The target is a Gfo/Idh/MocA family oxidoreductase from bacteria, and the binder is a minibinder.

Target sequence: MTADNDKSVRIAVAGAGLIGQEHIKRVLATPGARLAAIVDPAPKAKEQANSLQVAWYPDLEVMLATDKPDGVVVGLPNPLHFQTGMQLVRHGVTMLMEKPVCDSVAEAIRFADAAEQANIPVLVGHHRRHSPLTQRAKAIIDSGRLGRITAVQGFCWFLKPRDYFEGKTAWRGQPGAGVLLLNLIHVIDDLRNLCGDIESVQAAASNAARGFPVEDTVGIILRYRNGAIGTLAISDAAAAPWNWEMTAGENRAFPRTDEACYFIAGMEGSLSVPRLELWSHGTDLSWWSPLRSERAAVPEQDPFTLQSTSDPLSNQMQHFCEVIRGTTKPLLDARGAARTLAATLAVKEAAATGQVVTLS

Starting binder, the first template: SEIEILLSDLEMASKLAGIDPDDFEKFMEYVEDKYDLNDDKMLDVLNDFMEWALERAKDPKKYSYMMAYAAELDELIQQMLGV

The two are predicted to dock like this:
């Protein structure tokens, strides 16, 4: 018998690479969770499982045939997500799927359909949804403090130095390694979470700052289904702090500022995120009326301490346990993640073709 | 070690690129000879892998899968190391 309790959920981690290690750490640190197995063919994964005194399996099917866990974290490479997800659905296993949910919209839709038909919960790992800063912003918006949302502005600006793309690291300058792959999906998911579903997109991409084949700067227009218009600017050639990493303070790798990267406005107020500065005109809603502002509070804890309520990945793991227990629905399921993927790929298409791309 | 964990990720990346497992084994031996596996050299190893793999990946679609995965590993490693 385990020494902890009968209510611990049994979680296996499939994929013991770098991202899998982050999930293993959080399973071990989450009250009410127990690491049941590591699934990875690598000899080092077997050594790790032995040192942790947990089961090791060379592949997922062997584990599922031997000792099925209550939930599985899928930290495998992206091309394996659809196949693995469908396998877990067939075995009736609740899962946490790392982003992106699948490589294509068609696969993501088929996966969402299968999970829904089988009534198998899927949590998709867009971890910023579990940030207390994001959750506070969403609560403010959902409370109606802004009124009808009309305008959204997003930034993701940072500066990668030129030698990042040269010499031994020249592979970083090739198509497919830039902001459209790495950064866009996070911004899209953040803004879908806060502001709602996207109806259509337009975009332009440029490589003029550096001249490499990879884009360095992308401008985007979003039309929301609720009628709001959004504009996004993403660049890795912009010496500025206006990105989530440098404004939220949730990653030690980046300098921290008291700035914001998202600005959301409605008929009754506006909010900067993650700064959480709320502006309004009081009772007389007119541009001639005085403005006032206030800063919203969030619970203060060190986001770099495991189990901290400020650590989004720890919050995600705790939420996954609640999903496994059936006490809550996934914060972002496969269907919702398919919509984030579709909008992300639509921006890439719009940038390539110069055409408006409409989402279904 | 973290380099050994990274090598497992890179083995998967090489499979996505359609690179012969025997060739990846030679790459792994090269890394083990060149680096102290306990040193903080994950970015150097990733960059060595990408130079090595670019010479061997022949199918553009499989290369594209490998590139996408390597780019995500690159960002993750940089976040872990503070660079």
């Amino acid at each position: 018998m385990t020494a902890d309790n009968d209510k611990s959920v049994r979680i296996a981690v499939a994929g013991a690479g770098l991202i899998g290690q982050e999930h293993i750490k959080r399973v071990l640190a989450t009250p009410g969770a127990r690491l049941a197995a590591i699934v990875d063919p690598a000899p080092k994964a077997k050594e790790q499982a032995n040192s942790l005194q947990v089961a090791w399996y060379p592949d997922l099917e062997v584990m599922l045939a031997t000792d099925k866990p209550d939930g599985v974290v899928v930290g495998l490479p992206n091309p394996l997500h659809f196949q693995t997800g469908m396998q877990l659905v067939r075995h009736g296993v609740t899962m946490l799927m790392e982003k992106p949910v699948c490589d294509s919209v068609a696969e993501a839709i088929r996966f969402a359909d299968a999970a829904e038909q089988a009534n198998i919960p899927v949590l998709v790992g867009h971890h910023r949804r579990h940030s207390p800063l994001t959750q506070r912003a969403k609560a403010i918006i959902d409370s109606g403090r802004l009124g009808r949302i009309t305008a959204v502005q997003g930034f993701c600006w940072f500066l990668k130095p030129r030698d990042y793309f040269e010499g031994k690291t020249a592979w970083r300058g090739q198509p497919g390694a830039g902001v459209l792959l790495l950064n866009l999906i996070h911004v899209i998911d953040d803004l879908r979470n806060l502001c709602g579903d996207i109806e259509s997109v337009q975009a332009a991409a440029s490589n003029a700052a550096r001249g490499f084949p990879v884009e360095d700067t992308v401008g985007i227009i979003l039309r929301y289904r609720n009628g709001a218009i959004g504009t996004l600017a993403i660049s890795d050639a912009a010496a500025a702090p206006w990105n989530w990493e440098m404004t939220a303070g949730e990653n030690r790798a980046f300098p921290r500022t008291d700035e914001a990267c998202y600005f959301i406005a409605g008929m009754e107020g506006s909010l900067s995120v993650p700064r959480l500065e709320l502006w309004s005109h009081g009772t007389d809603l007119s541009w001639w009326s005085p403005l006032r502002s206030e800063r919203a509070a969030v619970p203060e804890q060190d986001p770099f301490t495991l189990q901290s309520t400020s650590d989004p990945l720890s919050n995600q793991m705790q939420h996954f346990c609640e999903v496994i227990r059936g006490t809550t629905k996934p914060l972002l399921d496969a269907r919702g993640a398919a919509r984030t993927l579709a909008a992300t790929l639509a921006v890439k298409e719009a940038a390539a073709t110069g055409q408006v791309v409409t989402l279904s | 070690s973290e380099i050994e964990i990274l090598l497992s990720d890179l083995e998967m990346a090489s499979k996505l690129a359609g690179i012969d497992p025997d060739d990846f084994e030679k790459f792994m031996e090269y890394v083990e000879d060149k680096y102290d596996l306990n040193d903080d050299k994950m970015l150097d190893v990733l960059n060595d892998f990408m130079e090595w793999a670019l010479e061997r990946a022949k199918d553009p679609k499989k290369y594209s899968y490998m590139m996408a995965y390597a780019a995500e590993l690159d960002e993750l490693i940089q976040q872990m190391l503070g660079v």

Both the structures and the binding changes described here are computed by a model that judges predicted interfaces; nothing has been measured.

The first mutant carries aspartate 9 to phenylalanine and methionine 67 to glutamine. It seems that this variant binds the target much less strongly than the template, by prediction. In the template, binder Asp9 on helix 1 sits against target Gly17 and hydrogen-bonds to the backbone of target Leu18, while binder Met67 on helix 4 lies on target Trp171 and Gln174. The mutant has no reliable predicted placement, so its new contacts cannot be read. A likely reason is that phenylalanine cannot replace aspartate's hydrogen bond. The template stays.

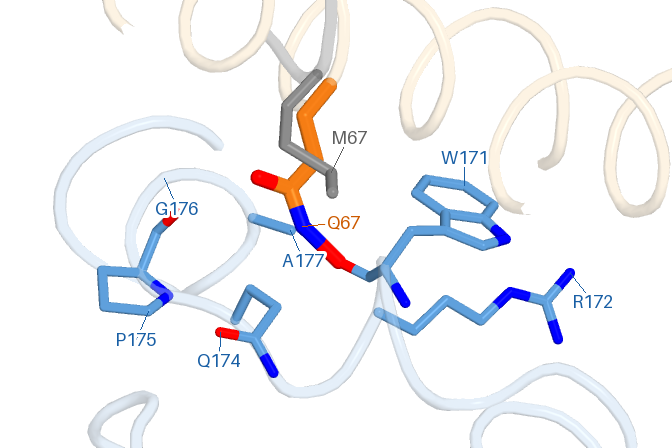
Methionine 67 to glutamine, with the old side chain in gray, the new one in orange and the target's Trp171, Arg172, Gln174, Pro175, Gly176 and Ala177 in blue. These views use one predicted model apiece and draw its polar contacts as dashes; some don't hold up in repeat predictions, and the text doesn't count them.

Next come aspartate 9 to threonine and glutamate 51 to tyrosine. Under this pair, the predicted affinity of the binder moves downward. Thr9 keeps only a marginal touch on target Gly17 and Leu18. On helix 3, Glu51 had little contact with target Lys168; Tyr51 now lies on that lysine and hydrogen-bonds to the backbone of target Gly167 and Ala170. Meanwhile binder Asp48 loses its salt bridge with the same lysine, and binder Ala68 loses target Leu181. The new tyrosine contacts probably do not repay the lost polar and charged ones. The template is unchanged.

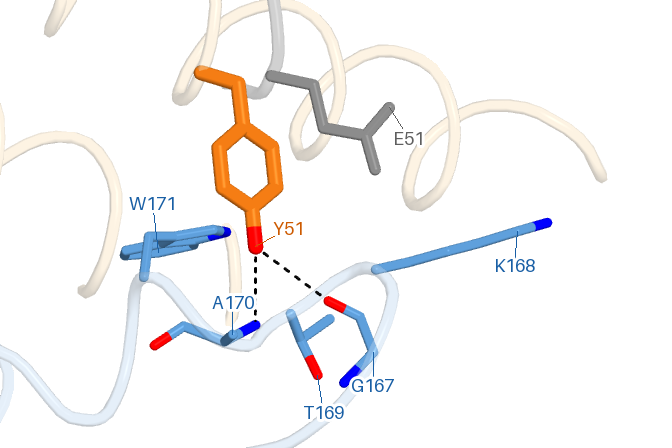
Glutamate 51 to tyrosine, beside target residues Gly167, Lys168, Thr169, Ala170 and Trp171.

The following mutant has aspartate 48 to tryptophan and methionine 50 to arginine, both on helix 3. The sequence containing these mutations is predicted to bind the target far more loosely. In the template, Asp48 forms a salt bridge with target Lys168, and Met50 rests on target Trp171. The model finds no dependable pose for the mutant. Tryptophan carries no charge to pair with the lysine, which may be part of the problem, though the two mutations cannot be separated. The template carries on as before.

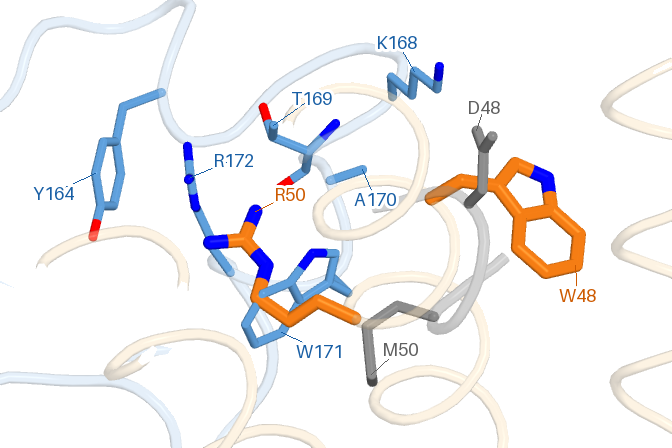
Aspartate 48 to tryptophan and methionine 50 to arginine, laid onto the earlier design's pose, with target residues Tyr164, Lys168, Thr169, Ala170, Trp171 and Arg172.

Asparagine 47 to tyrosine is now paired with tyrosine 69 to isoleucine. The model suggests that this pair leaves affinity for the target much lower than before. Asn47, on helix 3, lies against target Lys168 and hydrogen-bonds to target Trp171; Tyr69, on helix 4, covers target Pro77. The mutant's position on the target is too uncertain to show what replaces these contacts. Tyrosine is much bulkier than asparagine, so crowding at position 47 is a plausible cause. Neither mutation is kept.

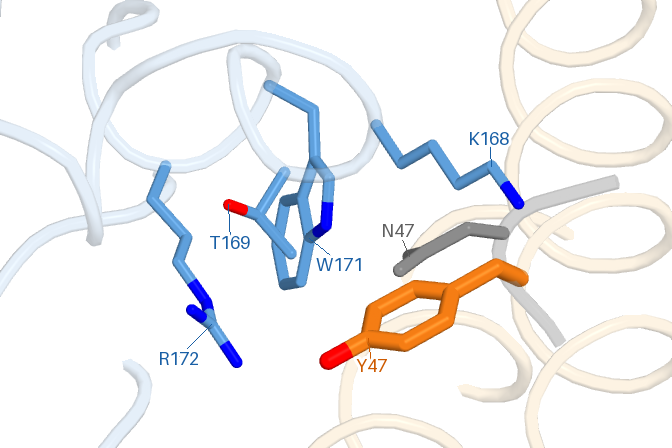
Asparagine 47 to tyrosine, near target residues Lys168, Thr169, Trp171 and Arg172.

The next mutant changes alanine 71 to serine and glutamine 78 to glutamate, both on helix 4. In this variant, recognition of the target is predicted to be far poorer than in the template. Ala71 nestles against target Ala177 and Leu182, and Gln78 hydrogen-bonds to target Tyr164. No trustworthy pose emerges for the mutant. Both replacements are close in size to the originals, so the added polarity or charge is the likelier suspect. The template stands.

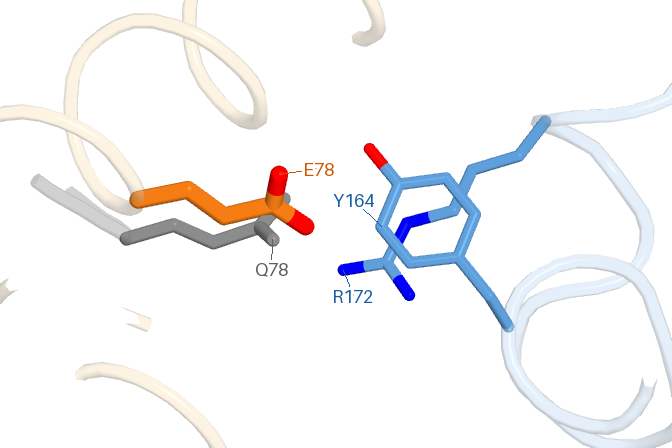
Glutamine 78 to glutamate, laid onto the earlier design's pose, with target residues Tyr164 and Arg172.

What is modeled in this case is aspartate 44 to asparagine with alanine 71 to proline, and it appears to impair binding to the target severely. Asp44, on helix 3, makes only slight contact with target Lys168 in the template, whereas Ala71 fits against target Ala177 and Leu182. The mutant's interface is not predicted with confidence. Proline tends to disrupt a helix, and position 71 lies within helix 4, so this may account for the loss. The template does not change.

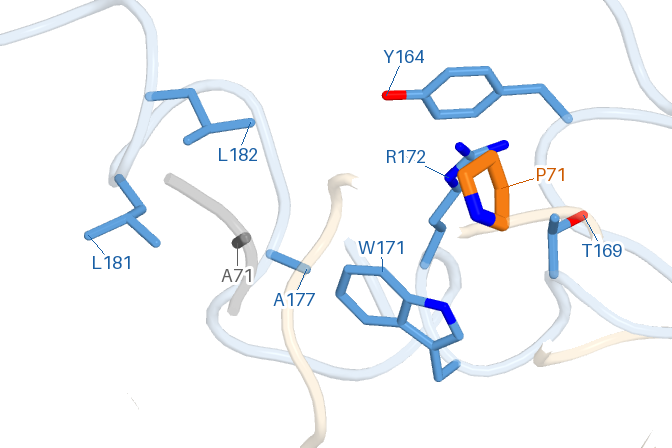
Alanine 71 to proline, laid onto the earlier design's pose, with target residues Tyr164, Thr169, Trp171, Arg172, Ala177, Leu181 and Leu182.

Lysine 34 to glutamine and methionine 50 to tyrosine form the next mutant. It seems that this variant binds the target much less strongly than the template, as modeled. Lys34, on helix 2, is near target Lys168, a pairing of like charges that glutamine would relieve. Met50 lies on target Trp171. The predicted complex is unsettled, so the fate of either contact is unknown. A rigid aromatic ring may fit less easily than flexible methionine. The template is retained.

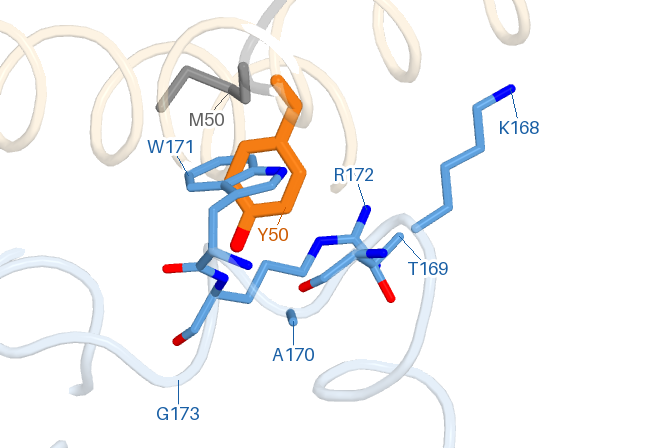
Methionine 50 to tyrosine, laid onto the earlier design's pose, with target residues Lys168, Thr169, Ala170, Trp171, Arg172 and Gly173.

The next pair is asparagine 47 to isoleucine and glutamate 72 to tyrosine. Under these mutations, the predicted affinity of the binder moves sharply downward. In the template, Asn47 touches target Lys168 and hydrogen-bonds to target Trp171, while Glu72, on helix 4, hydrogen-bonds to target Asn78. The model cannot place the mutant securely. Isoleucine's side chain cannot form a hydrogen bond, which may contribute, but the share of each mutation is unknown. The template remains in place.

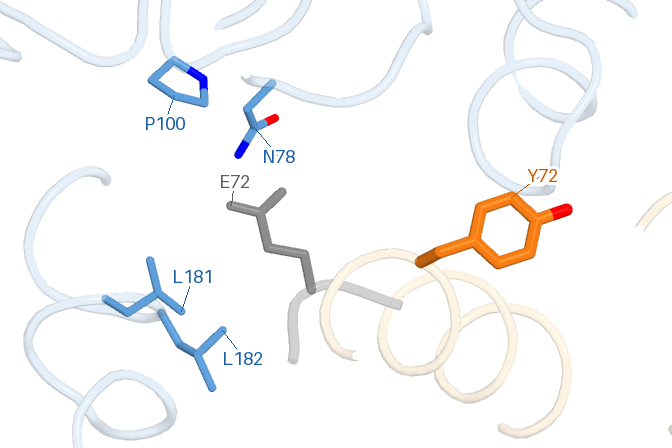
Glutamate 72 to tyrosine, laid onto the earlier design's pose, with target residues Asn78, Pro100, Leu181 and Leu182.

Leucine 43 to arginine joins alanine 70 to valine in the next mutant. The sequence containing them is predicted to bind the target with essentially unchanged tightness. Arg43, on helix 3, faces the like charge of target Arg172, while Val70, on helix 4, still lies on target Trp171 as Ala70 did. Binder Glu72 exchanges its hydrogen bond to target Asn78 for a salt bridge with target Lys99, but Asn47 loses its hydrogen bond to Trp171 and Glu75 loses target Leu182. These gains and losses may roughly cancel. The mutations are not carried forward.

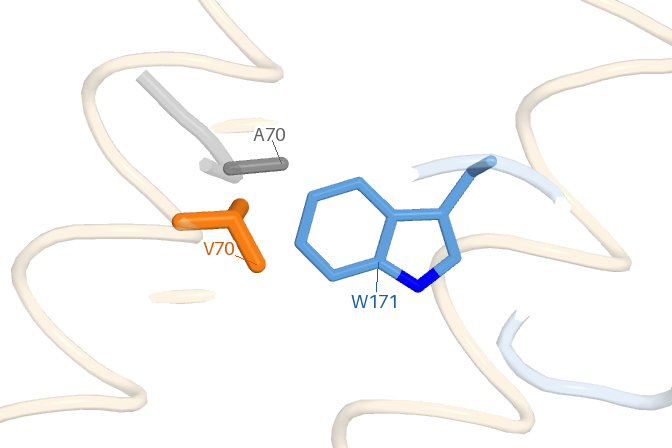
Alanine 70 to valine, against target Trp171.

Next, glutamate 4 becomes aspartate and tyrosine 65 becomes aspartate. The model suggests that this pair leaves affinity for the target higher than before. On helix 1, Asp4 preserves the salt bridge with target Lys44. On helix 4, Asp65 still touches target Pro79, though it now sits near the like charge of target Asp103. Elsewhere, binder Asp44 gains a salt bridge with target Lys168, Glu72 gains one with target Lys99, and Leu73 reaches target Leu18. These added contacts probably help, but which mutation brings them is unresolved. Both are carried forward in the new template.

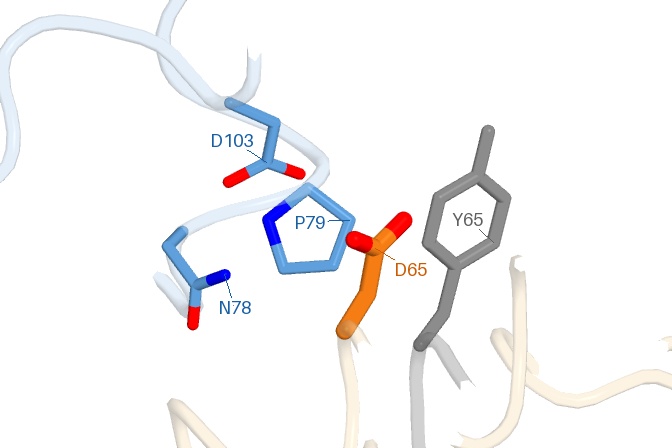
Tyrosine 65 to aspartate, with target residues Asn78, Pro79 and Asp103.

On this template, glutamate 2 to lysine is combined with alanine 70 to serine. In this variant, recognition of the target is predicted to be far poorer than in the template. Glu2, on helix 1, rests on target Leu18, and Ala70 on target Trp171. The mutant yields no convincing pose. Serine puts a polar group where alanine met an aromatic ring, a possible cause, though the charge reversal at position 2 may matter as much. The template holds.

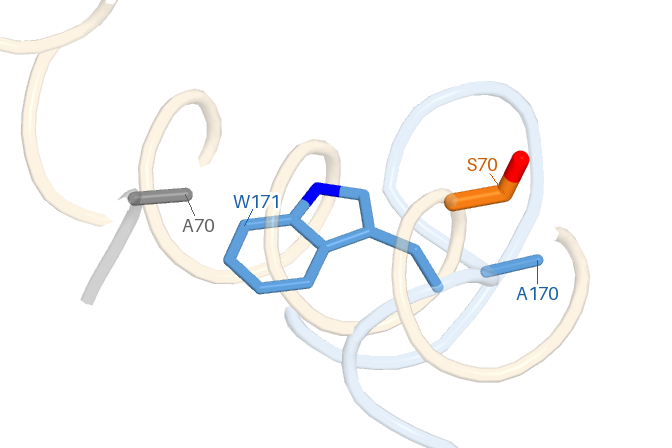
Alanine 70 to serine, laid onto the earlier design's pose, with target residues Ala170 and Trp171.

What is modeled next is methionine 50 to arginine with leucine 76 to serine, and it appears to impair binding to the target badly. Met50 covers target Trp171, while Leu76, on helix 4, packs against target Leu18, Ile19 and Glu22. Where the mutant's side chains would go is unclear. Both mutations replace nonpolar side chains with polar ones, so lost hydrophobic contact is a reasonable explanation. The template is kept.

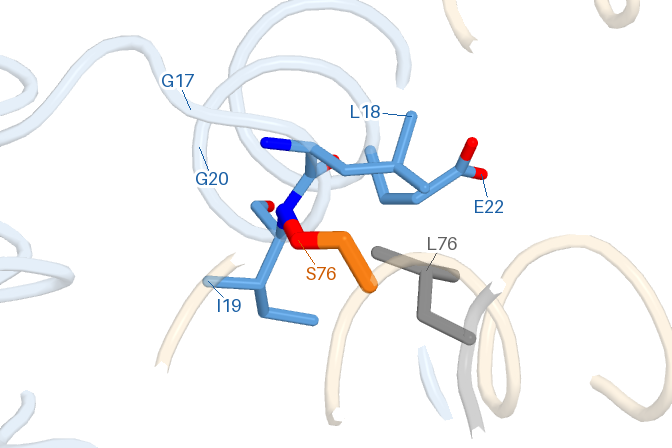
Leucine 76 to serine, with target residues Gly17, Leu18, Ile19, Gly20 and Glu22.

Glutamate 51 to glutamine and tyrosine 69 to alanine come next. It seems that this variant binds the target more strongly than the template, by prediction. Gln51 makes only light contact with target Gly167 and Lys168, much as Glu51 did with the lysine. Ala69 gives up the tyrosine's contact with target Pro77 and has no steady one of its own. Binder Met67 gains target Gly176, and Ala71 gains target Leu182. Removing the bulky tyrosine may let helix 4 settle better, but the contacts do not prove it. Both mutations enter the template.

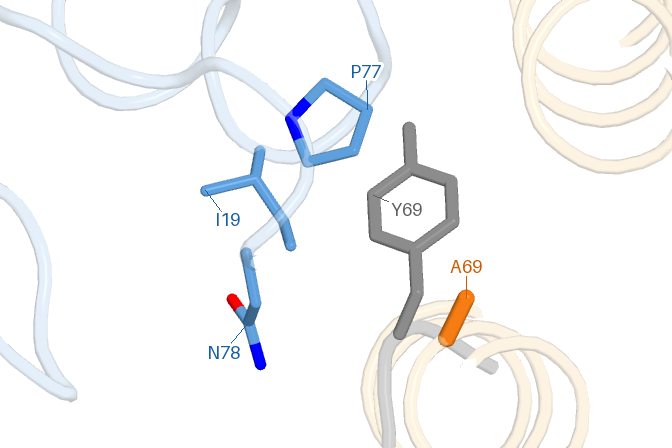
Tyrosine 69 to alanine, with target residues Ile19, Pro77 and Asn78.

The last mutant has aspartate 48 to leucine and glutamine 51 to lysine. Under this pair, the predicted affinity of the binder moves steeply downward. Asp48 holds a salt bridge with target Lys168, which leucine cannot form, and Gln51 lies lightly beside that same lysine. The mutant has no firm predicted pose. Losing a negative charge and adding a positive one near Lys168 is a likely cause. The template is unchanged.

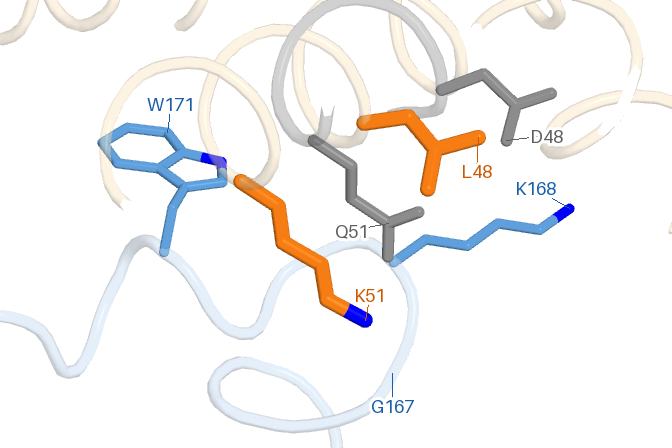
Aspartate 48 to leucine and glutamine 51 to lysine, with target residues Gly167, Lys168 and Trp171.

The overall best is therefore the template with aspartate 4, glutamine 51, aspartate 65 and alanine 69, predicted to bind far better than the starting design.

Final binder: SEIDILLSDLEMASKLAGIDPDDFEKFMEYVEDKYDLNDDKMLDVLNDFMQWALERAKDPKKYSDMMAAAAELDELIQQMLGV

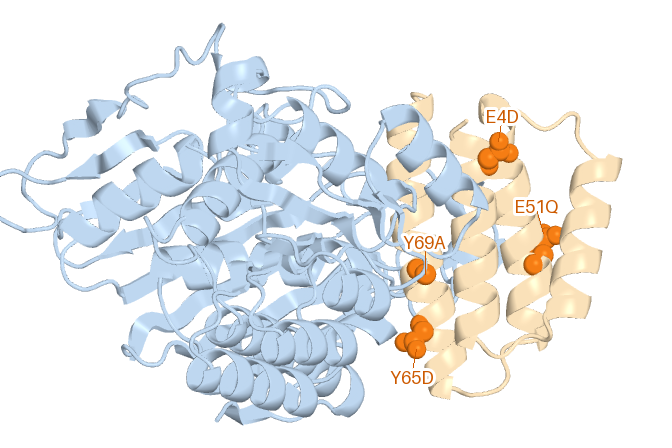
The whole final complex, with the target in pale blue, the binder in pale orange and the side chains that differ from the start as orange spheres.

For this target, the predictions favor a binder that keeps nonpolar side chains where helix 4 meets Leu18, Ile19, Trp171 and Leu182. Leu76 and Ala71 belong there, and position 70 seems to accept alanine or valine. On helix 3, Met50 suits Trp171: arginine and tyrosine both accompany large predicted losses. Acidic side chains suit the target's basic residues: Asp48 and Asp44 for Lys168, Glu72 for Lys99, Asp74 for Arg172 and Glu75 for Lys160. Asp9 and Asn47 look worth keeping for their hydrogen bonds to Leu18 and Trp171. Position 51 wants a modest, uncharged side chain such as glutamine, and position 69 does well with alanine even though it gives up a contact. What to avoid is polar groups against the nonpolar patches, added positive charge beside Lys168 and proline within helix 4. Because every mutation was tested alongside another, these remain leanings, to be checked one at a time.